The starting design was a 79-residue minibinder directed against a transthyretin-like family protein from Strongyloides.

Target sequence: MKMNFKTIIFFLIIYIQISIERRSSTRIQVVGVIGTILCKGKPYYHARVKLVNYLTFRYLDVLDSITTNRYGYFYVRGHTKGYFTIRPYLEIYHKCNRERKGYKEISIRIPTSYVFRGPVIHKYYNLGFFDLAGVKSKKKYVLEYIK

Starting binder sequence: EDEDEDDDEDETLYIVGGKIFPFSESSLKSPKKMEALLQEFKSLSKKDAKKLLEALEKRYGDKFKNNPYYKKLLEVVTQ

Co-folded model of the target and the binder:
């Protein structure tokens, strides 16, 4: 095979990159969450949505942070490295039915069955249509979809 | 804030028929919350109300079945 110097270097770079990504991906954890935030049945614009991991009670790692669009839609993906499976939470900051300054905060536990090892998010945790109006400000919730 | 729920308790949000129903073990001790649940059962389809009843039965067992509101909830589901 007759290949010039630039072509050989190009393939070496690609090979090294692929090898690095393979080793890195076997140790990473990934999680994705999608959904639509409502307030009193209407899309809730500009809610702050954070995907977080509790490393210790002292340490909170923010894996992703976004605001909902004008249709109330959000999409967050996070990755991190660690020996133990993370326990991700979705934190939502909002002012739905808020008459005072400041934000209400709710936290939703993401089941660890949605945490995958490797770079591929095989399924997204789908919050669906989540209306803030019926939910008190509390630190943590677990969702139980019935059907 | 009114009821000093401890920091470690996760409250379950049951999602059925596109509606969200907050419920926890402490809800069983609150007649106000149980009455609110009964009204929500009346607004659900019988199919969805039955599914919610079954989920609460599975989660709380006799604590739920021994609640004074249980018979009323069951009547809504069967009628």
């Amino acid at each position: 095979m007759k290949m010039n110097f630039k072509t050989i270097i190009f393939f070496l770079i690609i090979y090294i990159q692929i090898s690095i990504e393979r080793r890195s991906s076997t140790r990473i954890q990934v999680v994705g969450v999608i959904g639509t935030i409502l307030c009193k049945g209407k899309p809730y614009y500009h809610a702050r949505v954070k995907l977080v991991n509790y490393l210790t009670f002292r340490y909170l790692d923010v894996l992703d942070s976004i605001t909902t669009n004008r249709y109330g839609y959000f999409y967050v993906r996070g990755h991190t490295k660690g020996y133990f499976t993370i326990r991700p939470y979705l934190e939502i900051y909002h002012k739905c039915n808020r008459e005072r300054k400041g934000y209400k905060e709710i936290s939703i536990r993401i089941p660890t069955s949605y945490v995958f090892r490797g770079p591929v998010i095989h399924k997204y945790y789908n919050l669906g249509f989540f209306d803030l109006a019926g939910v008190k400000s509390k630190k943590k919730y677990v969702l139980e979809y019935i059907k | 804030e009114d009821e000093d729920e401890d920091d470690d308790e996760d409250e379950t949000l049951y999602i059925v028929g596109g509606k969200i129903f907050p419920f926890s073990e402490s809800s069983l001790k609150s007649p106000k919350k149980m009455e609110a649940l009964l009204q929500e059962f009346k607004s659900l389809s019988k199919k969805d109300a039955k599914k919610l009843l079954e989920a609460l039965e599975k989660r709380y067992g006799d604590k739920f079945k021994n609640n004074p509101y249980y018979k009323k909830l069951l009547e809504v589901v069967t009628q």

All structures and outcomes were computed by comparing predicted complexes, and none was measured.

The binder's first strand paired with a strand near the target's C-terminus, with binder Glu11, Leu13 and Ile15 making backbone hydrogen bonds along target Lys140, Val142, Glu144 and Ile146. The side chains of binder Leu13 and Ile15 faced a largely hydrophobic target surface, while Tyr14 and Val16 lay against target Ile146, as did Lys51 and Ala55 of the binder's third helix. Binder Ile20 rested on target Phe130, and binder Asp10 formed a salt bridge with target Arg109.

Each variant was made from the best design so far, the incumbent, and compared with it. Mutations are all in the binder and were carried forward only when a variant became the incumbent.

## Variant 1: Val16→Arg

Binder Val16, in the first strand, had rested against target Ile146. Changing it to arginine was predicted to be harmful, and the complex could no longer be modelled reliably. A long, charged side chain probably made a poor substitute for a compact hydrophobic one beside an isoleucine.

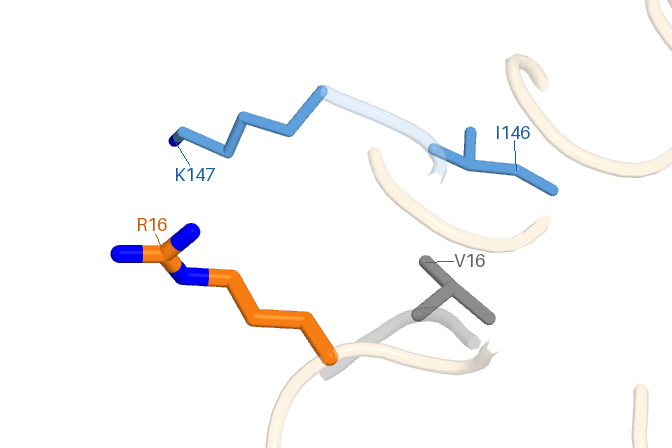
Val16→Arg overlaid on the earlier pose near target Ile146 and Lys147, with the old side chain in gray, the new one in orange and target residues in blue. Each close-up shows one of several predicted models, with close polar atoms joined by dashes; the text counts only contacts that most of the models share.

## Variant 2: Ile15→Phe

Binder Ile15 had contacted target Leu143 and Tyr145 while pairing its backbone with Glu144 and Ile146. With phenylalanine there, predicted binding was reduced and the binder's placement became uncertain. The ring may have been too bulky to fit while the strands stayed paired.

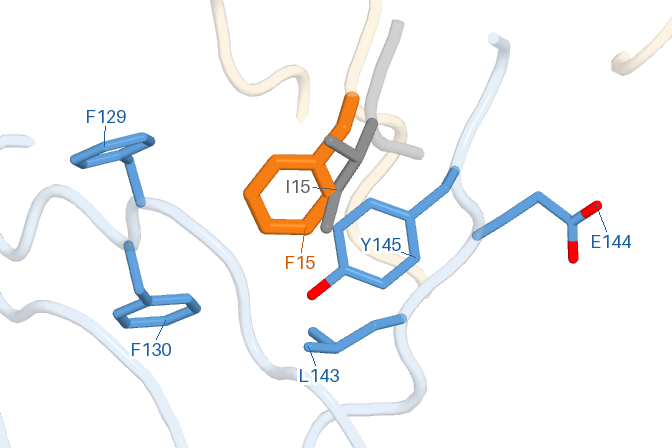
Ile15→Phe with target Phe129, Phe130, Leu143, Glu144 and Tyr145.

## Variant 3: Leu13→Ile and Tyr14→Leu

In the binder's first strand, Leu13 had nestled among target Phe130, Tyr141 and Leu143, and Tyr14 had lain across target Glu144 and Ile146. The double mutant ranked lower and yielded no dependable binding mode. Both replacements were hydrophobic, which suggests that shape mattered, although the loss could not be assigned to either one.

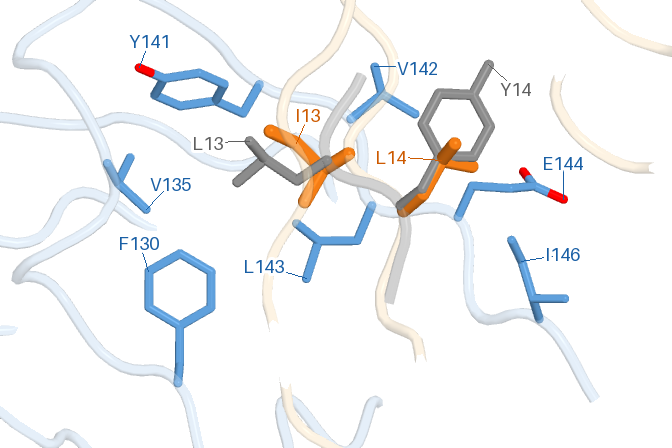
Leu13→Ile and Tyr14→Leu overlaid on the earlier pose, with target Phe130, Tyr141, Leu143, Glu144 and Ile146.

## Variant 4: Leu52→Ile

Binder Leu52, in the third helix, had only grazed target Ile146. The mutation was predicted to be harmless, and the starting design remained the incumbent. Isoleucine made the same glancing contact, while neighbouring Lys51 gained a hydrogen bond to the backbone of target Lys147. The position was probably too peripheral for a change in branching to matter.

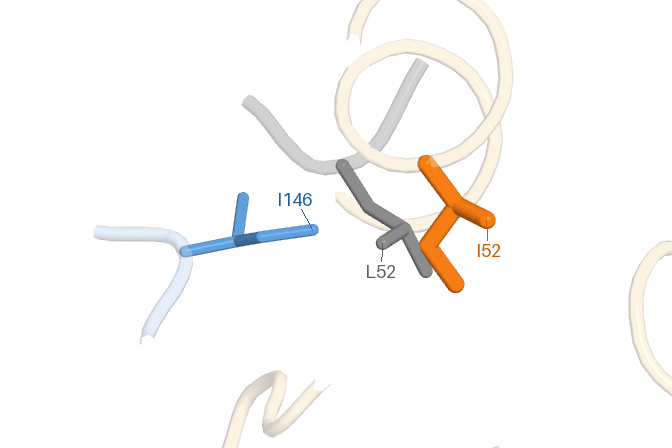
Leu52→Ile beside target Ile146.

## Variant 5: Leu13→Phe and Lys47→Arg

This variant enlarged binder Leu13, the contact for target Phe130, Tyr141 and Leu143, and altered Lys47, a third-helix residue with no lasting target contact. Predicted binding was reduced, and no trustworthy arrangement of the chains emerged. Crowding at position 13 was the likelier cause, though the mutations were not tested apart.

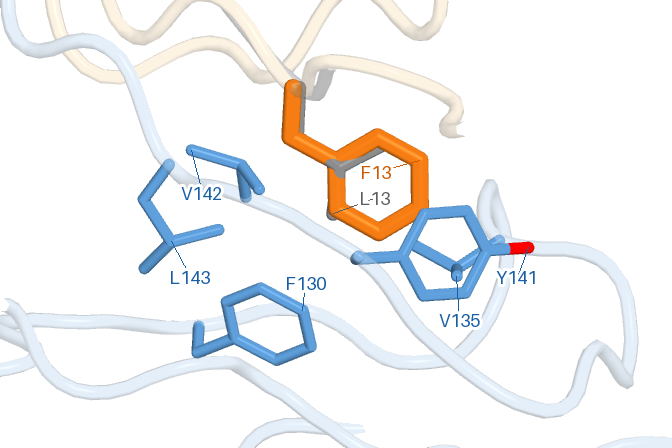
Leu13→Phe overlaid on the earlier pose, with target Phe130, Val135, Tyr141 and Leu143.

## Variant 6: Leu13→Pro

Besides its side-chain contacts, binder Leu13 had made backbone hydrogen bonds with target Val142 and Glu144. Proline was predicted to be harmful and left the docking unresolved. It lacks a backbone NH and fits poorly within strands, so it probably disrupted the pairing as well as removing leucine's hydrophobic reach.

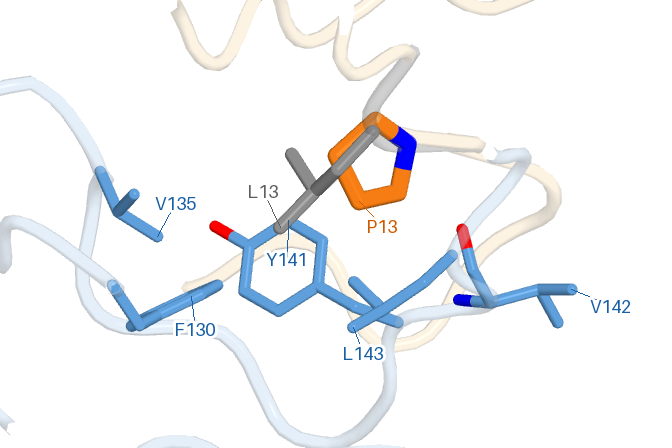
Leu13→Pro overlaid on the earlier pose, with target Phe130, Tyr141, Val142 and Leu143.

## Variant 7: Ile15→Tyr

Tyrosine replaced binder Ile15, which had sat against target Leu143 and Tyr145. The variant ranked lower, and its position on the target was unreliable. Together with the phenylalanine result, this suggested that the site accommodated an aromatic ring poorly, with or without a hydroxyl.

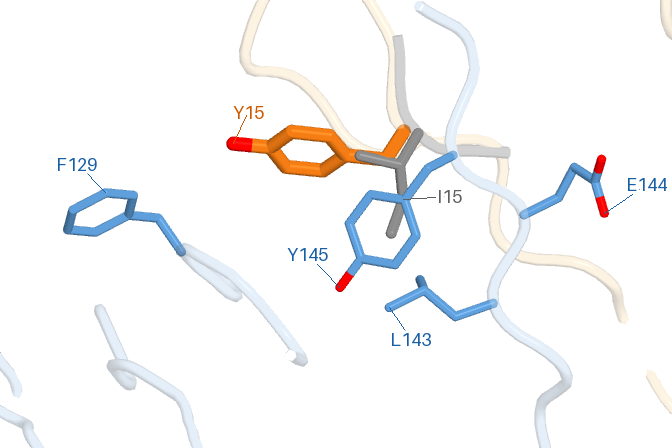
Ile15→Tyr with target Phe129, Leu143, Glu144 and Tyr145.

## Variant 8: Asp10→Glu

Binder Asp10, in the loop preceding the first strand, had formed a salt bridge with target Arg109 and touched Val142. Predicted binding was improved, and this variant became the incumbent.

Glu10 kept the salt bridge, hydrogen-bonded to target Tyr89, and lay against Arg109 and Lys140 instead of Val142. Binder Glu11 also gained contact with target Lys139. The extra methylene probably let the carboxylate reach Tyr89 without giving up its charged partner.

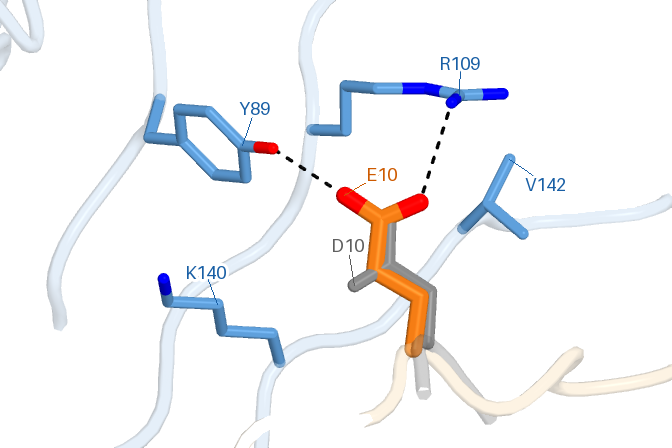
Asp10→Glu with target Tyr89, Arg109, Lys140 and Val142.

## Variant 9: Glu11→Lys and Ile20→Leu

Binder Glu11 had contacted target Lys139 and Tyr141 and paired its backbone with Lys140 and Val142, while Ile20, in the second strand, had touched target Phe130. Together the mutations were predicted to be harmful, and the complex was poorly defined. A new positive charge beside the target's lysines may have been repelled, but an effect of Leu20 could not be excluded.

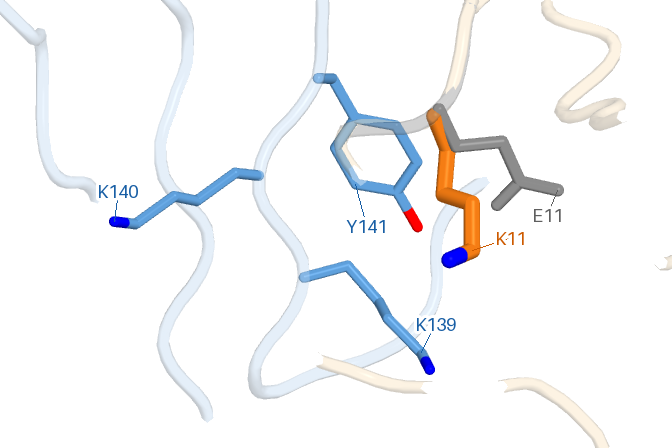
Glu11→Lys with target Lys139, Lys140 and Tyr141.

## Variant 10: Lys51→Arg

From the third helix, binder Lys51 had leaned on target Ile146 and Lys147 and hydrogen-bonded to the latter's backbone. Predicted binding was essentially unchanged, so the incumbent stood. Arginine reproduced these contacts, presumably because it too offers a long aliphatic stem ending in a hydrogen-bond donor.

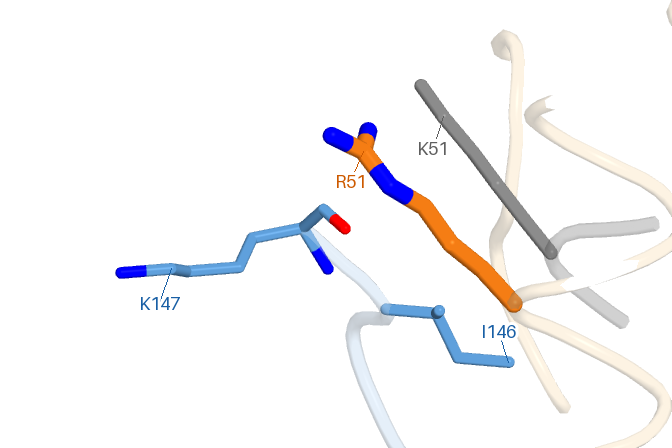
Lys51→Arg with target Ile146 and Lys147.

## Variant 11: Ile20→Gln

Binder Ile20 had made a hydrophobic contact from the second strand to target Phe130. With glutamine in its place, the variant ranked far higher and became the incumbent.

Gln20 lay against target Asp131 and hydrogen-bonded to its backbone. An amide can satisfy exposed backbone groups, which an isoleucine side chain cannot, and this probably outweighed the lost contact with Phe130.

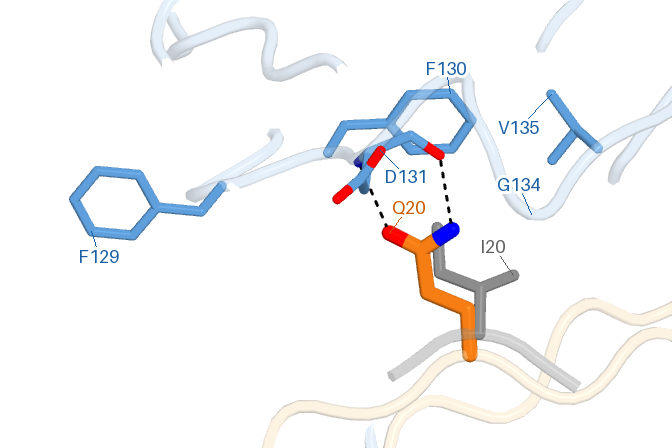
Ile20→Gln with target Phe129, Phe130, Asp131, Gly134 and Val135.

## Variant 12: Ile15→Ser

Binder Ile15, whose side chain had met target Leu143 and Tyr145, was shortened to serine. Predicted binding was greatly reduced.

Ser15 kept the backbone pairing and touched Tyr145 but not Leu143. Binder Gln20 also shifted, losing its packing against target Asp131 while gaining contact with Phe130 and a hydrogen bond to the Phe129 backbone. Serine buries little hydrophobic surface and favors strands less than isoleucine does. Given the aromatic results, the position appeared to need a medium-sized aliphatic residue.

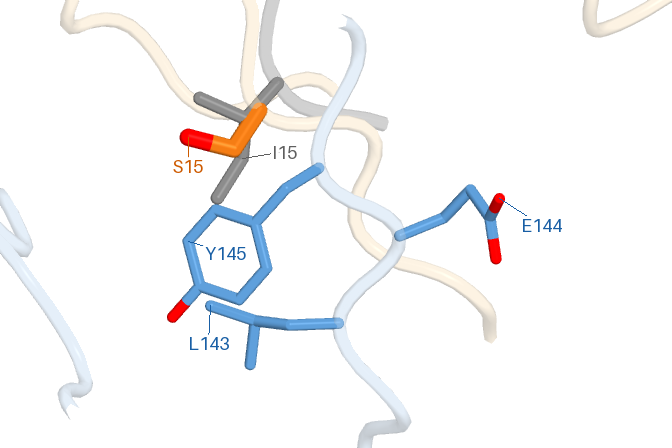
Ile15→Ser with target Leu143, Glu144 and Tyr145.

## Variant 13: Asp8→Asn

Binder Asp8, in the acidic N-terminal loop, had no persistent target contact. Neutralizing it was predicted to be harmless, and the incumbent was retained. Asn8 likewise stayed clear of the target. Binder Ile15 lost its contact with target Leu143, suggesting that this loss alone had not explained the serine result.

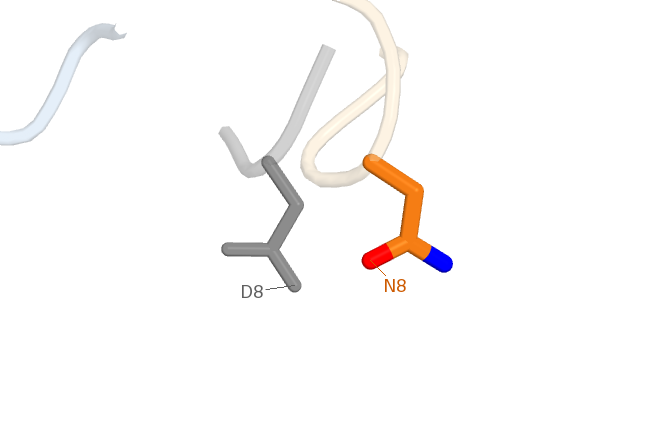
Asp8→Asn, with no target residue near enough to be drawn.

## Variant 14: Lys47→Glu

This mutation reversed the charge of binder Lys47, which had not engaged the target from its place in the third helix. The variant ranked about level with the incumbent and was not kept. Glu47 found no partner either, and this tolerance pointed further to Leu13→Phe as the source of the loss in variant 5.

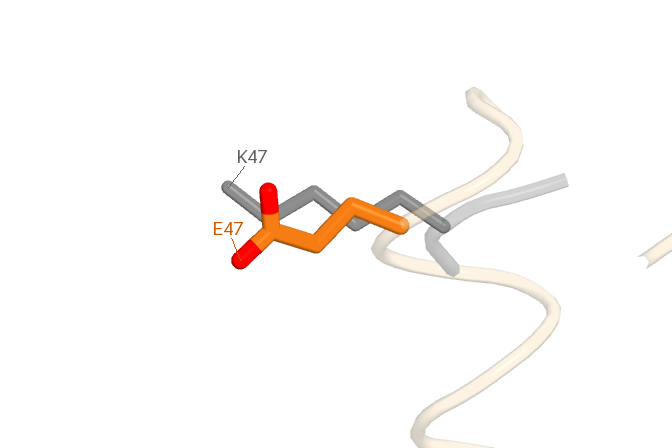
Lys47→Glu, with no target residue within drawing range.

## Variant 15: Glu9→Ala and Val16→Pro

Binder Glu9, in the loop, had brushed target Lys139 and Lys140, and Val16 had rested on target Ile146. The pair was predicted to be very harmful, with no credible docked structure. Proline plausibly distorted the end of the pairing strand, although removing an acid near the target's lysines may have contributed.

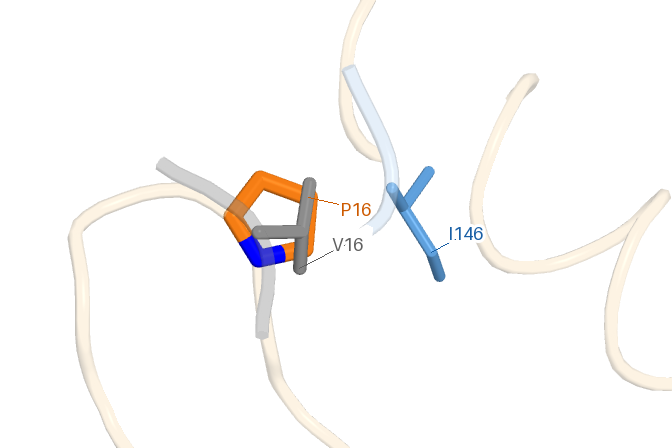
Val16→Pro overlaid on the earlier pose beside target Ile146.

## Variant 16: Tyr14→Lys

The ring of binder Tyr14 had covered target Glu144 and Ile146. Lysine reduced predicted binding sharply, and the binder could not be placed with confidence. Although lysine might in principle pair with Glu144, the result suggested that a broad, flat packing surface mattered more than complementary charge.

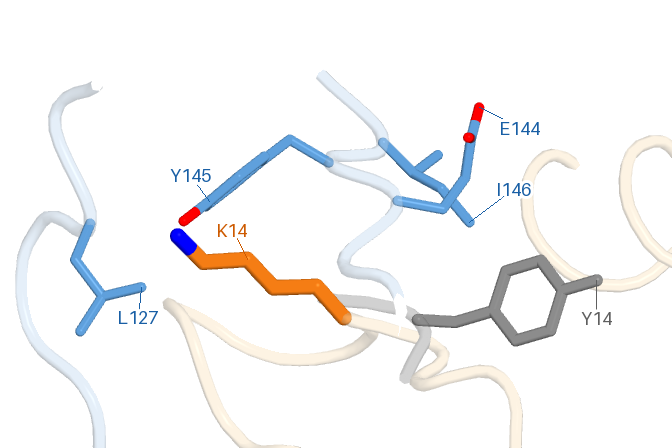
Tyr14→Lys overlaid on the earlier pose, with target Leu127, Glu144, Tyr145 and Ile146.

## Variant 17: Glu5→Met and Tyr14→Phe

Binder Glu5, in the loop, had formed a salt bridge with target Lys136, and Tyr14 had lain on target Glu144 and Ile146. Predicted binding was about unchanged, and neither mutation was carried forward. Met5 made no stable contact, whereas Phe14 kept both of tyrosine's partners. Unless opposing effects cancelled, the salt bridge and the hydroxyl were both dispensable.

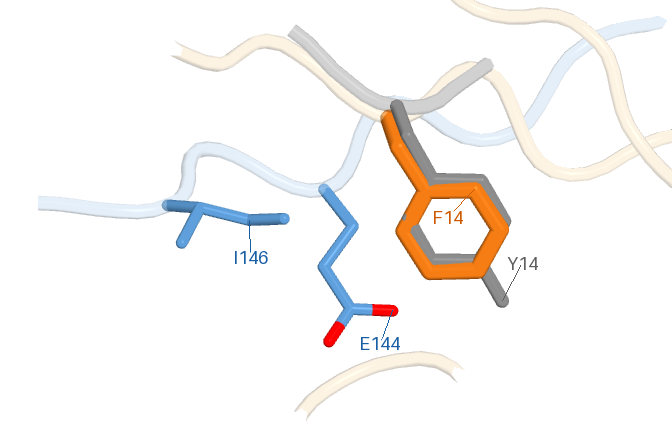
Tyr14→Phe with target Glu144 and Ile146.

## Variant 18: Glu11→Val and Phe21→Val

Binder Glu11 had touched target Lys139 and Tyr141 at the start of the paired strand, while Phe21, in the second strand, had no regular target contact. The combination was predicted to be helpful and became the incumbent.

Val11 kept the backbone bonds to target Lys140 and Val142 and the contact with Tyr141, but not that with Lys139. Val21 stayed off the target. The contacts did not explain the gain. Valine's preference for strands may have helped at either position, and neither mutation could be credited alone.

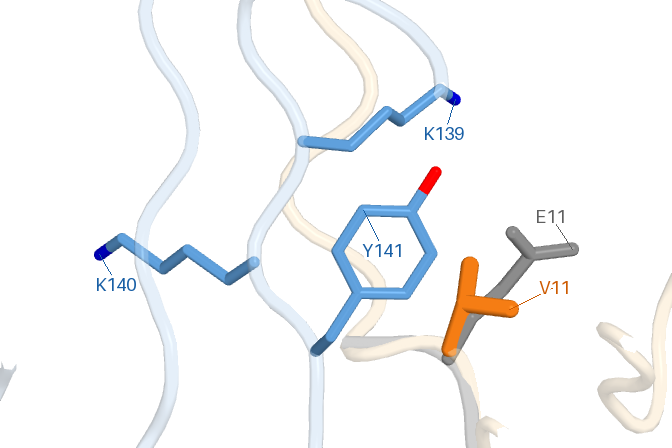
Glu11→Val with target Lys139, Lys140 and Tyr141.

## Variant 19: Glu1→Arg and Leu52→Phe

Binder Glu1 had made fleeting contact with target Arg100, and Leu52 had by then settled against target Ile146. The variant ranked about the same as the incumbent, which was kept. Arg1 had no consistent partner, Phe52 only skimmed Ile146, and binder Lys51 lost its contact with that residue. The helix's packing there therefore seemed to contribute little.

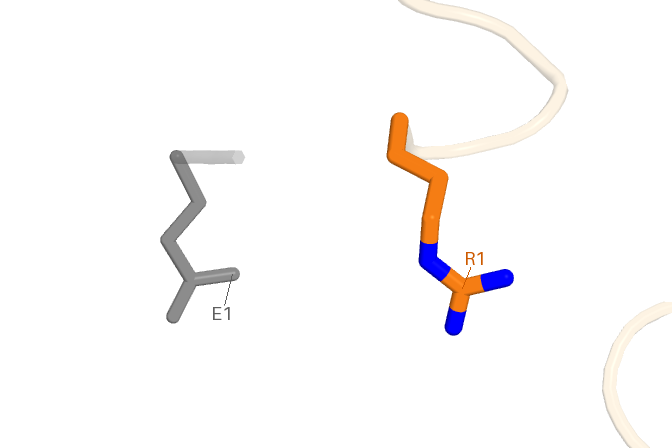
Glu1→Arg with the previous binder overlaid on the new pose and no target residue close enough to be drawn.

## The final design

The best design was variant 18, which carried Asp10→Glu, Glu11→Val, Ile20→Gln and Phe21→Val. It ranked far higher than the starting design, and its interface was predicted with confidence.

Final binder sequence: EDEDEDDDEEVTLYIVGGKQVPFSESSLKSPKKMEALLQEFKSLSKKDAKKLLEALEKRYGDKFKNNPYYKKLLEVVTQ

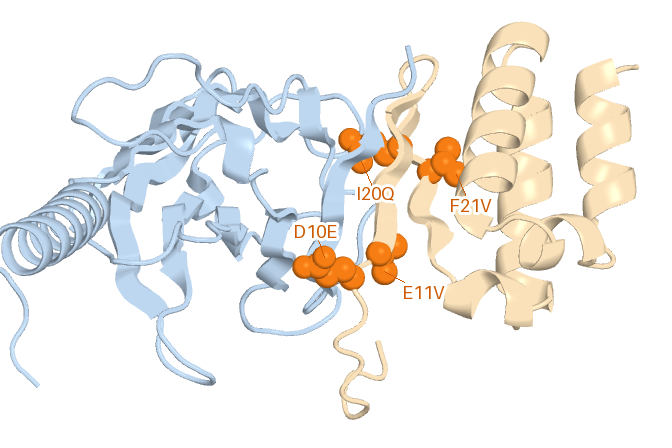
The final complex, with the target in pale blue, the binder in pale orange and side chains that differ from the start as orange spheres.

## What the predictions favor

The predictions favored a binder strand paired with target Lys140 through Ile146, with closely fitting side chains at binder positions 13 to 16. These were leucine at 13 against target Phe130, Val135, Tyr141 and Leu143; an aromatic ring at 14 over Glu144 and Ile146; isoleucine at 15 against Tyr145; and valine at 16 against Ile146. Valine at 11, beside Tyr141, was also favored, though only in combination with valine at 21.

The individually demonstrated gains in predicted binding came from polar residues flanking that strand: glutamate at binder position 10, long enough to reach target Tyr89 as well as Arg109, and glutamine at 20, bonding to the Asp131 backbone. Lysine or arginine served at 51, near the Lys147 backbone, and positions 1, 5, 8, 47 and 52 tolerated the changes tried.

The predictions disfavored proline in the pairing strand, positive charge at 14 or 16, and aromatic or small polar residues at 15. On weaker evidence from paired mutations, they also argued against lysine at 11 and against enlarging or reshaping the leucine at 13.